Client: The target is dihydrofolate reductase from Cytophagia: MRISLIVAMSENRAIGLKGRLPWPHLPNDWANFFKVTEGCRMIMGRKSYDTPDRLWSKAGNFVITRQADFPLDEGFERASSLEEALEYCKEDNEVFVIGGEEIFRQALPIADCIHLTLVHGVFEGDAFFPAFNEANFYIKSRQEFPADSSHLYSYEFLVYERKH

The starting nanobody is: QVQLQESGGGLVQAGGSLRLSCTTSGFTFEMYIDSWFRQAPGEEREFVGAILFNGRGTDYADSVKGRFTISRDNAKNTFYLQMNSLKTEDTAVYYCARYEFDGDTPLYTVWGQGTQVTVSS

This is the structural model for those sequences.
Amino acid sequence: MRISLIVAMSENRAIGLKGRLPWPHLPNDWANFFKVTEGCRMIMGRKSYDTPDRLWSKAGNFVITRQADFPLDEGFERASSLEEALEYCKEDNEVFVIGGEEIFRQALPIADCIHLTLVHGVFEGDAFFPAFNEANFYIKSRQEFPADSSHLYSYEFLVYERKH
Amino acid sequence: QVQLQESGGGLVQAGGSLRLSCTTSGFTFEMYIDSWFRQAPGEEREFVGAILFNGRGTDYADSVKGRFTISRDNAKNTFYLQMNSLKTEDTAVYYCARYEFDGDTPLYTVWGQGTQVTVSS
């Protein structure tokens, strides 16, 4: 099973602020998320589930929480740990870890691939993407996009693939 | 090419409600984001909210969260902005927009012509 992370971060590695993205809406980042994750199950932390604008997959979603009675909407299932969520997904071709900070920290050592949006700028944040050893990965693809009429900031998509 | 047409703008008292509609027609791709933006005189165009083509993802600006709701009716090729608890600072021209992202097509936003919303005290 392929384990992939998908994340958008600023130049100072911010990924969230008070339950939202630190930057104004970037439609192409949202579009990229849905294109990349299409047909795959997702794994997220409880804080990511609790955000008012959470994203989700039609294929299925796991919320990592130790609270056995934490209420979940239709289309979401509980897992007590990242390891348990991955065991439930063991027959999948690919699974996506979508955050937050603590879940990314646990997933980075075992990730096969990182889909990273780098938003050009320094933004206030209260959640950050953990540093990782980039020497363990190669850049499979890189696409840069300028700011435009609906994107206030330039950004780039990077796909990091783990070296064999 | 997709075409967008707003309707439902008008004059409303503070605290009131108004529903905007955006009717879509013409060729469109299967994956897209439908959005509302607004622009007050002398100000930059401001994001209001967005909804994914399948209705399962939404995003809102902080200034409207909890007061505004985006929805869609695919049978009518229409998406909506329900505006509740309106404030005088919500006065603006409201634009609907579609961002198509299926396949390798050029990434661009198609804009409607705008509809005026005026909130009186």
């Amino acid at each position: 099973m392929r384990i992939s992370l998908i994340v958008a971060m600023s130049e100072n590695r911010a990924i969230g602020l008070k339950g939202r993205l630190p930057w104004p809406h970037l439609p192409n980042d949202w579009a990229n998320f849905f294109k990349v994750t299409e047909g795959c199950r997702m794994i997220m932390g409880r804080k990511s589930y609790d955000t008012p604008d959470r994203l989700w997959s039609k294929a299925g979603n796991f919320v990592i929480t130790r609270q056995a009675d934490f209420p979940l909407d239709e289309g979401f299932e509980r897992a007590s740990s990242l390891e348990e969520a991955l065991e439930y997904c063991k027959e999948d071709n690919e699974v996506f870890v979508i955050g937050g900070e603590e879940i990314f920290r646990q997933a980075l050592p075992i990730a096969d691939c990182i889909h990273l949006t780098l938003v050009h700028g320094v933004f206030e944040g209260d959640a950050f993407f953990p540093a990782f050893n980039e020497a363990n990965f190669y850049i499979k693809s890189r696409q840069e996009f300028p700011a435009d009429s609906s994107h206030l900031y330039s950004y780039e998509f990077l796909v990091y693939e783990r070296k064999h | 090419q997709v075409q967008l047409q707003e309707s439902g703008g008008g004059l409303v008292q503070a605290g009131g409600s108004l529903r905007l509609s955006c009717t879509t027609s013409g060729f469109t791709f299967e994956m897209y984001i439908d959005s509302w933006f607004r622009q007050a005189p002398g100000e930059e165009r401001e994001f209001v909210g967005a909804i994914l083509f399948n209705g399962r993802g939404t995003d809102y600006a902080d200034s409207v969260k909890g007061r505004f709701t985006i929805s869609r009716d695919n049978a009518k090729n229409t998406f909506y902005l329900q505006m509740n608890s309106l404030k005088t600072e919500d006065t603006a021209v409201y634009y609907c927009a579609r961002y198509e992202f299926d396949g390798d097509t050029p990434l661009y936003t198609v804009w409607g012509q705008g509809t005026q919303v005026t909130v009186s005290s």

Consultant: Every structure and outcome discussed here is computed rather than measured.

Client: Numbering each chain sequentially, the first candidate has Arg56→Gly, Tyr99→Glu, Thr105→Ser and Leu107→Pro. Arg56 contacts target Trp56, and Tyr99 lies against target Pro27, Asn28 and His151. Leu107 grazes Asn28, while Thr105 has no steady partner.

Consultant: Predicted affinity falls, and no reliable pose emerges. Losing two packing side chains may contribute, but the edits cannot be separated.

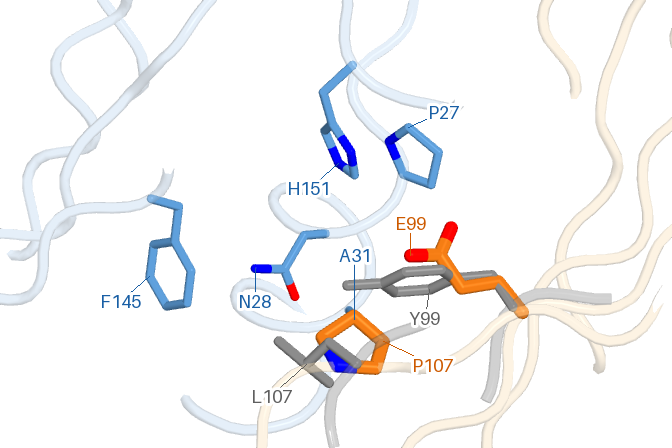
Tyr99→Glu and Leu107→Pro near target Pro27, Asn28 and His151, with old side chains gray, new ones orange and target residues blue. Dashes in these pictures mark polar contacts in a single prediction; the text counts only contacts that most of the models share.

Client: What about Arg56→Ile in CDR2 and Tyr99→Leu in CDR3, facing target Trp56 and Pro27 respectively?

Consultant: This is a poorer predicted binder than the start, with uncertain placement. Hydrophobic character alone seems insufficient for this pair.

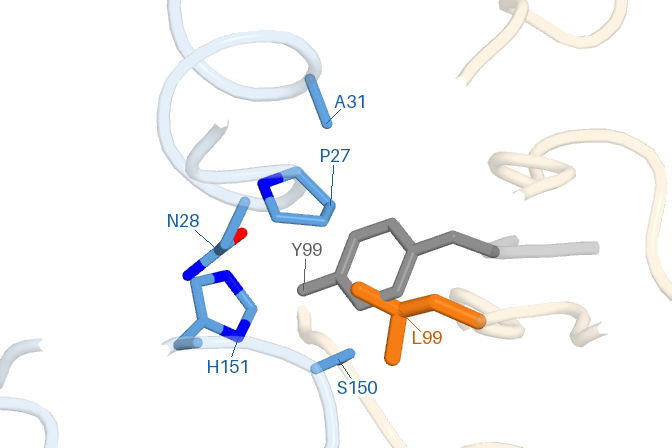
Tyr99→Leu beside target Pro27, Asn28 and His151.

Client: And Phe53→Trp, at a CDR2 position without a consistent target contact?

Consultant: Predicted binding is reduced. No dependable pose results, and the contacts do not explain the loss.

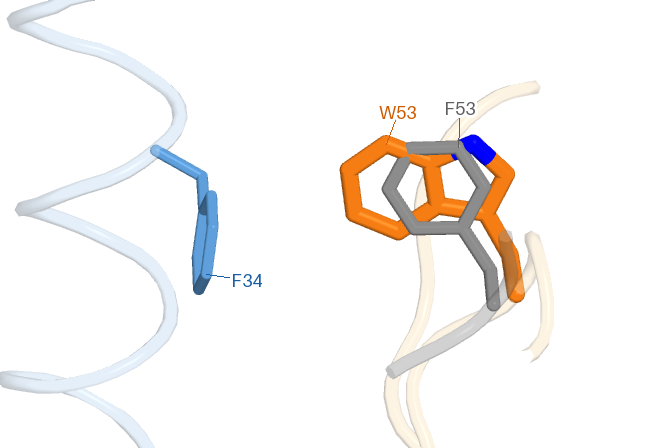
Phe53→Trp with target Phe34.

Client: Binder Tyr99 both packs against target Asn28 and hydrogen-bonds to it. What does Tyr99→Arg do alone?

Consultant: Predicted affinity decreases. The new contacts are unresolved, but a flexible, charged chain probably substitutes poorly for a flat ring against target Pro27.

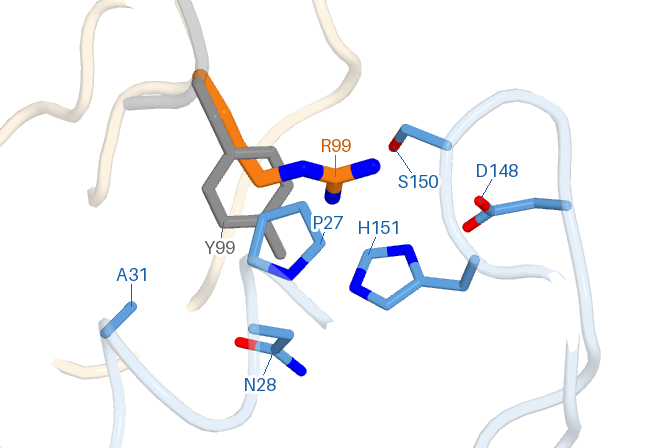
Tyr99→Arg laid onto the starting pose, near target Pro27, Asn28 and His151.

Client: Next come Ala50→Trp and Gly103→Tyr. Ala50 in CDR2 sits against target His25 and Trp30, and Gly103 in CDR3 brushes target Lys35.

Consultant: Predicted binding is weaker, with no settled pose. Tryptophan may crowd a space suited to alanine, although either enlargement could be responsible.

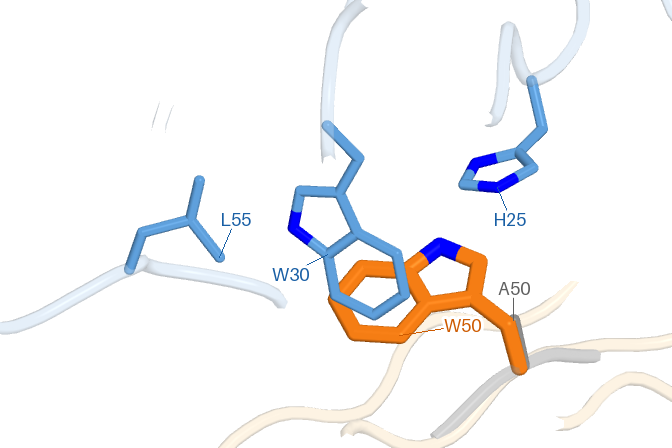
Ala50→Trp laid onto the starting pose, among target His25, Trp30 and Leu55.

Client: How do Tyr99→Thr and Leu107→Gln fare, replacing two neighbours of target Asn28?

Consultant: Predicted affinity falls, and the placement is unclear. Threonine may be too short to cover the ring's patch, though glutamine's share is unknown.

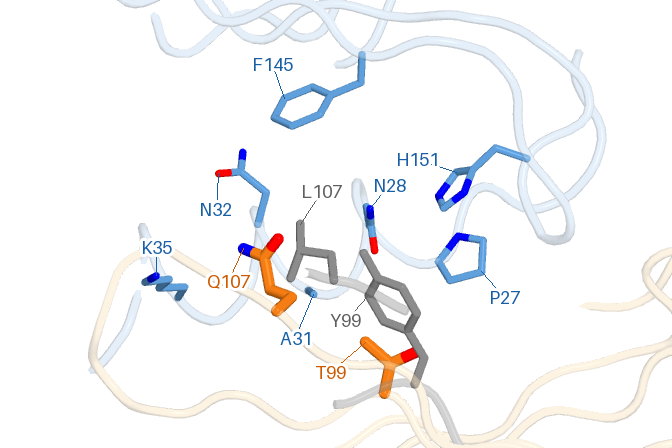
Tyr99→Thr and Leu107→Gln near target Pro27, Asn28 and Lys35.

Client: What of Arg56→Ile alone? The arginine rests on target Trp56 and makes a backbone hydrogen bond to it.

Consultant: It is a poorer predicted binder, so the start remains the reference. Without a trustworthy pose, I can only suggest that branching beside the backbone hinders that arrangement.

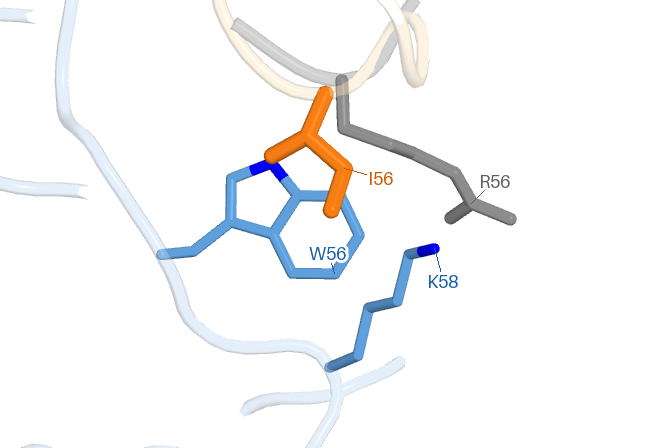
Arg56→Ile laid onto the starting pose, beside target Trp56 and Lys58.

Client: Now Phe53→Trp, Arg56→Gly, Thr58→Ser and Tyr99→Phe come together. Three positions are familiar, and Thr58 in CDR2 lightly touches target Trp30 and Asp53.

Consultant: Predicted affinity rises, and all four edits enter the reference. Phe99 packs against target Pro27, Asn28 and Ala31, suggesting that the ring matters more than tyrosine's hydrogen bond. Gly56 keeps the backbone bond, Ser58 remains peripheral, and Trp53 has no steady partner. No single edit earns the credit, and Phe53→Trp is unfavorable alone.

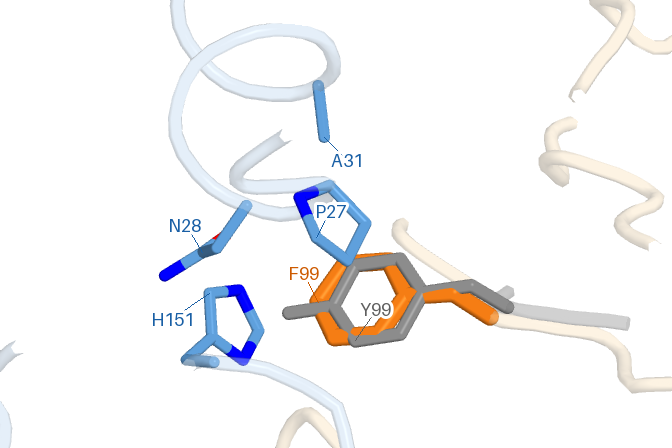
Tyr99→Phe among target Pro27, Asn28, Ala31 and His151.

Client: What follows from Ile33→Leu with Asn54→Tyr? Ile33 in CDR1 meets target Pro27, Trp30 and Ala31, while Asn54 in CDR2 skims target Lys58.

Consultant: Predicted binding is much weaker than the new reference's, with no reliable pose. Leucine matches isoleucine in size, so shape may matter, but the tyrosine could also be responsible.

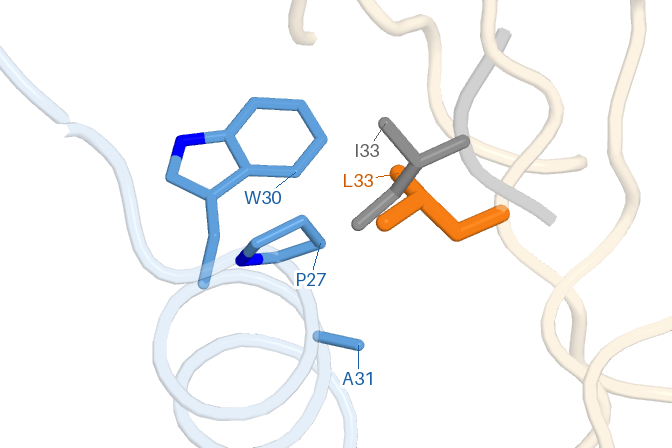
Ile33→Leu beside target Pro27, Trp30 and Ala31.

Client: And Ile33→Trp alone, against that same patch?

Consultant: Predicted affinity falls sharply. The contacts cannot be assigned, but the large indole probably overfills a site that isoleucine fits closely.

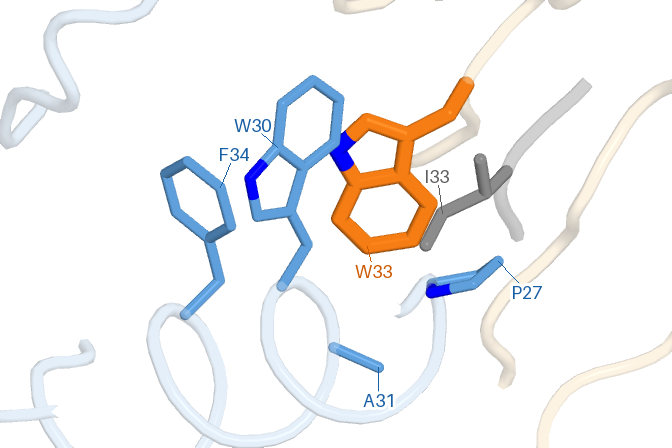
Ile33→Trp near target Pro27, Trp30, Ala31 and Phe34.

Client: Consider Ile33→Val, Gly56→Tyr, Ser58→His and Asp59→Phe. Ile33 and Ser58 border target Trp30, and Gly56 bonds to target Trp56. Asp59 in CDR2 forms a salt bridge with target Arg20 and hydrogen-bonds to target His25.

Consultant: This is a far poorer predicted binder, lacking a clear placement. Phenylalanine can make neither of aspartate's polar links, which is one plausible cost among four edits.

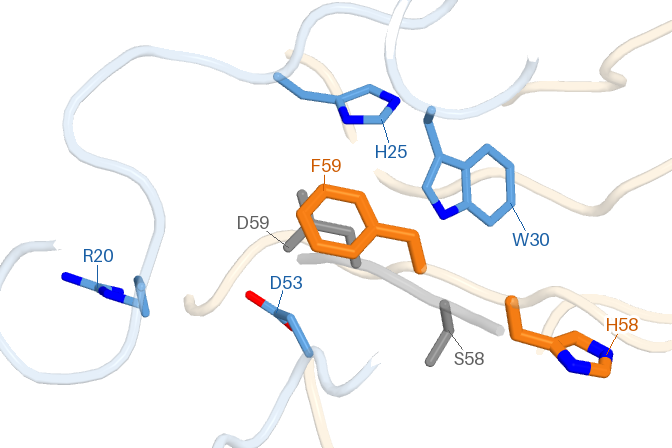
Asp59→Phe and Ser58→His near target Arg20, His25, Trp30 and Asp53.

Client: What about Leu107→Asn in CDR3? The leucine only just reaches target Asn28 and Lys35.

Consultant: Predicted binding is improved, and the edit joins the reference. Asn107 hydrogen-bonds to target Asn28, while binder Ala50 gains packing against target His25. An amide probably suits these polar surroundings better than a loosely placed hydrocarbon.

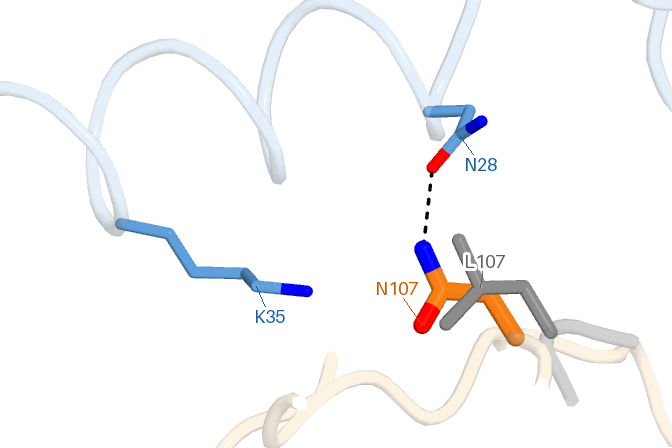
Leu107→Asn beside target Asn28 and Lys35.

Client: Next are Leu52→Phe and Gly103→Pro. Leu52 in CDR2 nestles against target Trp30 and Phe34, and Gly103 grazes target Lys35.

Consultant: Predicted affinity decreases greatly, leaving the pose undetermined. Phenylalanine might crowd the target's aromatic pair, or proline might distort CDR3.

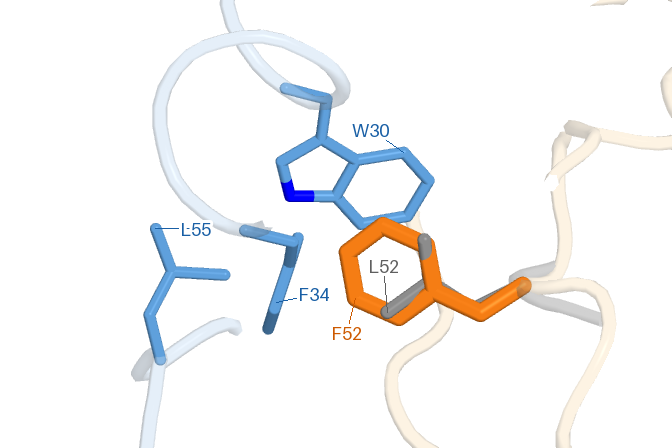
Leu52→Phe laid onto the reference pose, near target Trp30, Phe34 and Leu55.

Client: How about Met31→Leu with Phe99→His? Met31 in CDR1 brushes target Lys35, and Phe99 covers target Pro27, Asn28, Ala31 and His151.

Consultant: Predicted binding is greatly reduced, with no dependable geometry. Histidine's smaller, more polar ring may pack less well, though its effect is not isolated.

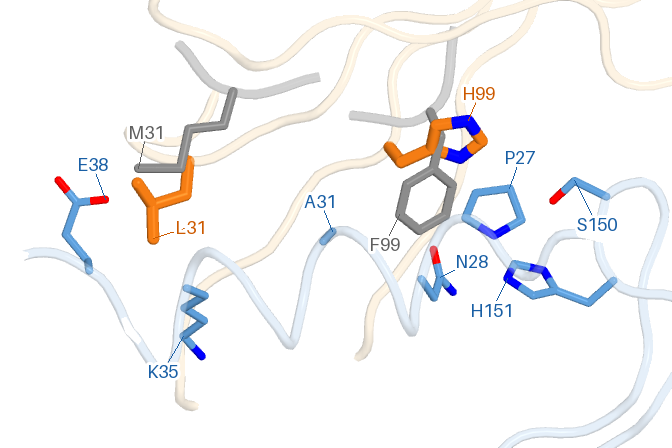
Phe99→His and Met31→Leu near target Pro27, Asn28 and Lys35.

Client: Suppose Phe99→His comes with Met31→Tyr, Asn54→Asp and Gly103→Val, which replace light contacts with target Lys35 and Lys58?

Consultant: Predicted affinity again falls steeply, and the contacts are unresolved. The shared histidine is a reasonable suspect, but both candidates carry other edits.

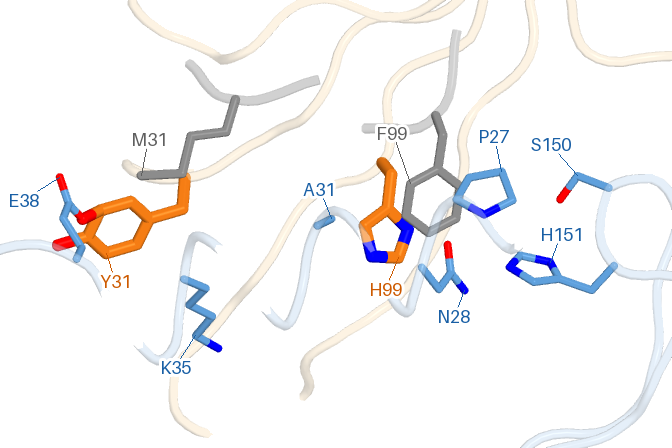
Phe99→His and Met31→Tyr near target Pro27, Asn28 and Lys35.

Client: What does Gly57→Asn do in CDR2, where glycine scarcely meets target Trp30?

Consultant: Predicted binding is weaker. Asn57 packs against target Trp30, Phe34 and Trp56 and hydrogen-bonds to the last. However, binder Ile33 trades target Pro27 for Ala31, binder Ala50 trades target His25 for Trp30, and binder Phe37 loses target Ser150. The local gains seem to come at the expense of the wider fit.

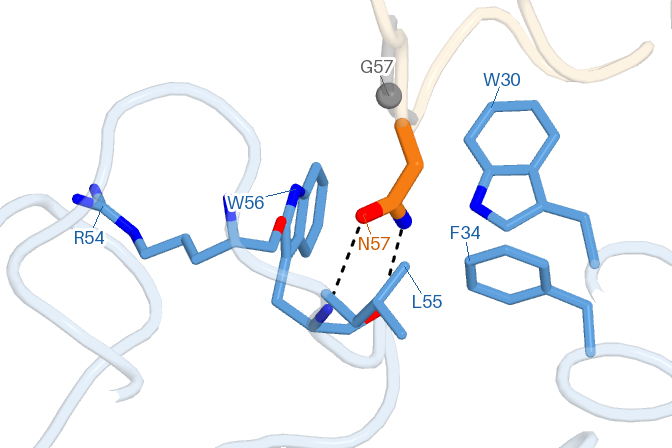
Gly57→Asn among target Trp30, Phe34 and Trp56.

Client: And Asn54→His with Gly56→Leu? Asn54 skims target Lys58, while Gly56 offers target Trp56 a backbone hydrogen bond.

Consultant: Predicted affinity increases greatly, and both edits are kept. His54 and Leu56 both pack against target Trp56, and the backbone bond survives. The pose shifts, adding packing of binder Phe101 on target Phe34 and binder Asp59 on target His25, while losing contacts that include binder Tyr60's bond to target Arg20. Covering the tryptophan's broad ring probably helps, though neither edit is isolated.

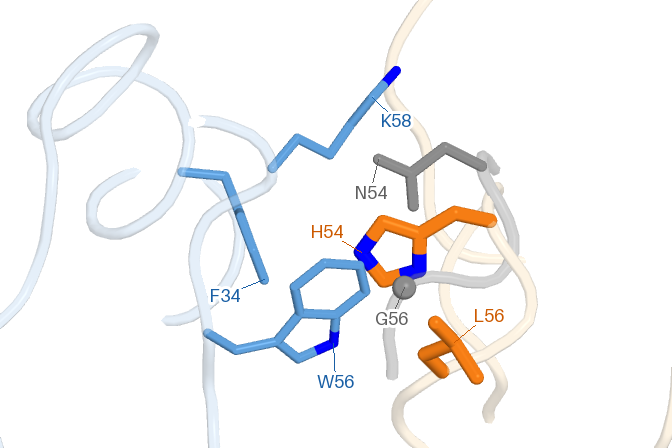
Gly56→Leu and Asn54→His near target Phe34, Trp56 and Lys58.

Client: Which design is best overall?

Consultant: That last candidate, a far better predicted binder than the start, carries Phe53→Trp, Asn54→His, Arg56→Leu, Thr58→Ser, Tyr99→Phe and Leu107→Asn: QVQLQESGGGLVQAGGSLRLSCTTSGFTFEMYIDSWFRQAPGEEREFVGAILWHGLGSDYADSVKGRFTISRDNAKNTFYLQMNSLKTEDTAVYYCARFEFDGDTPNYTVWGQGTQVTVSS

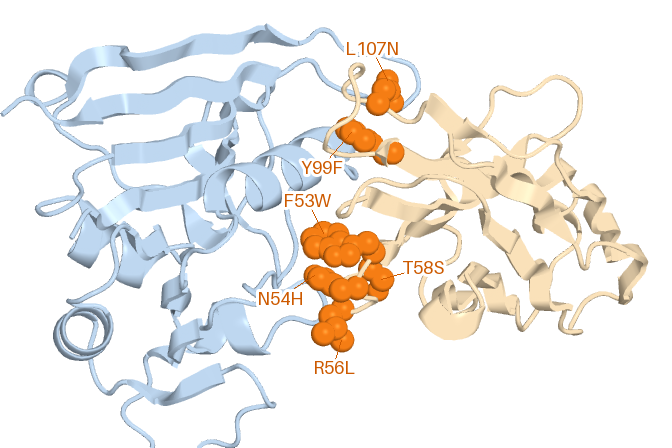
The final complex, with the target pale blue, the binder pale orange and side chains that differ from the start as orange spheres.

Client: So what does this target want from a binder?

Consultant: The predictions favor closely fitted hydrophobic side chains against the target's helical Pro27, Trp30, Ala31 and Phe34. The binder supplies aliphatic Ile33 and Leu52 and aromatic Phe99 and Phe101. Around target Trp56, they favor His54 and Leu56 together, with the backbone hydrogen bond intact.

Polar partners suit the edges. Binder Asp59 pairs with target Arg20 and His25, and position 107 favors asparagine, whose hydrogen bonding moves from target Asn28 to Asp148 and Ser150 in the final pose.

The single edits argue against tryptophan at binder position 33, isoleucine at 56, asparagine at 57 and arginine at 99. With less certainty, the combined edits discourage bulky rings at 50 and 52, removing Asp59, and replacing the six-membered ring at 99. Added contacts are favored only when the interface as a whole still fits.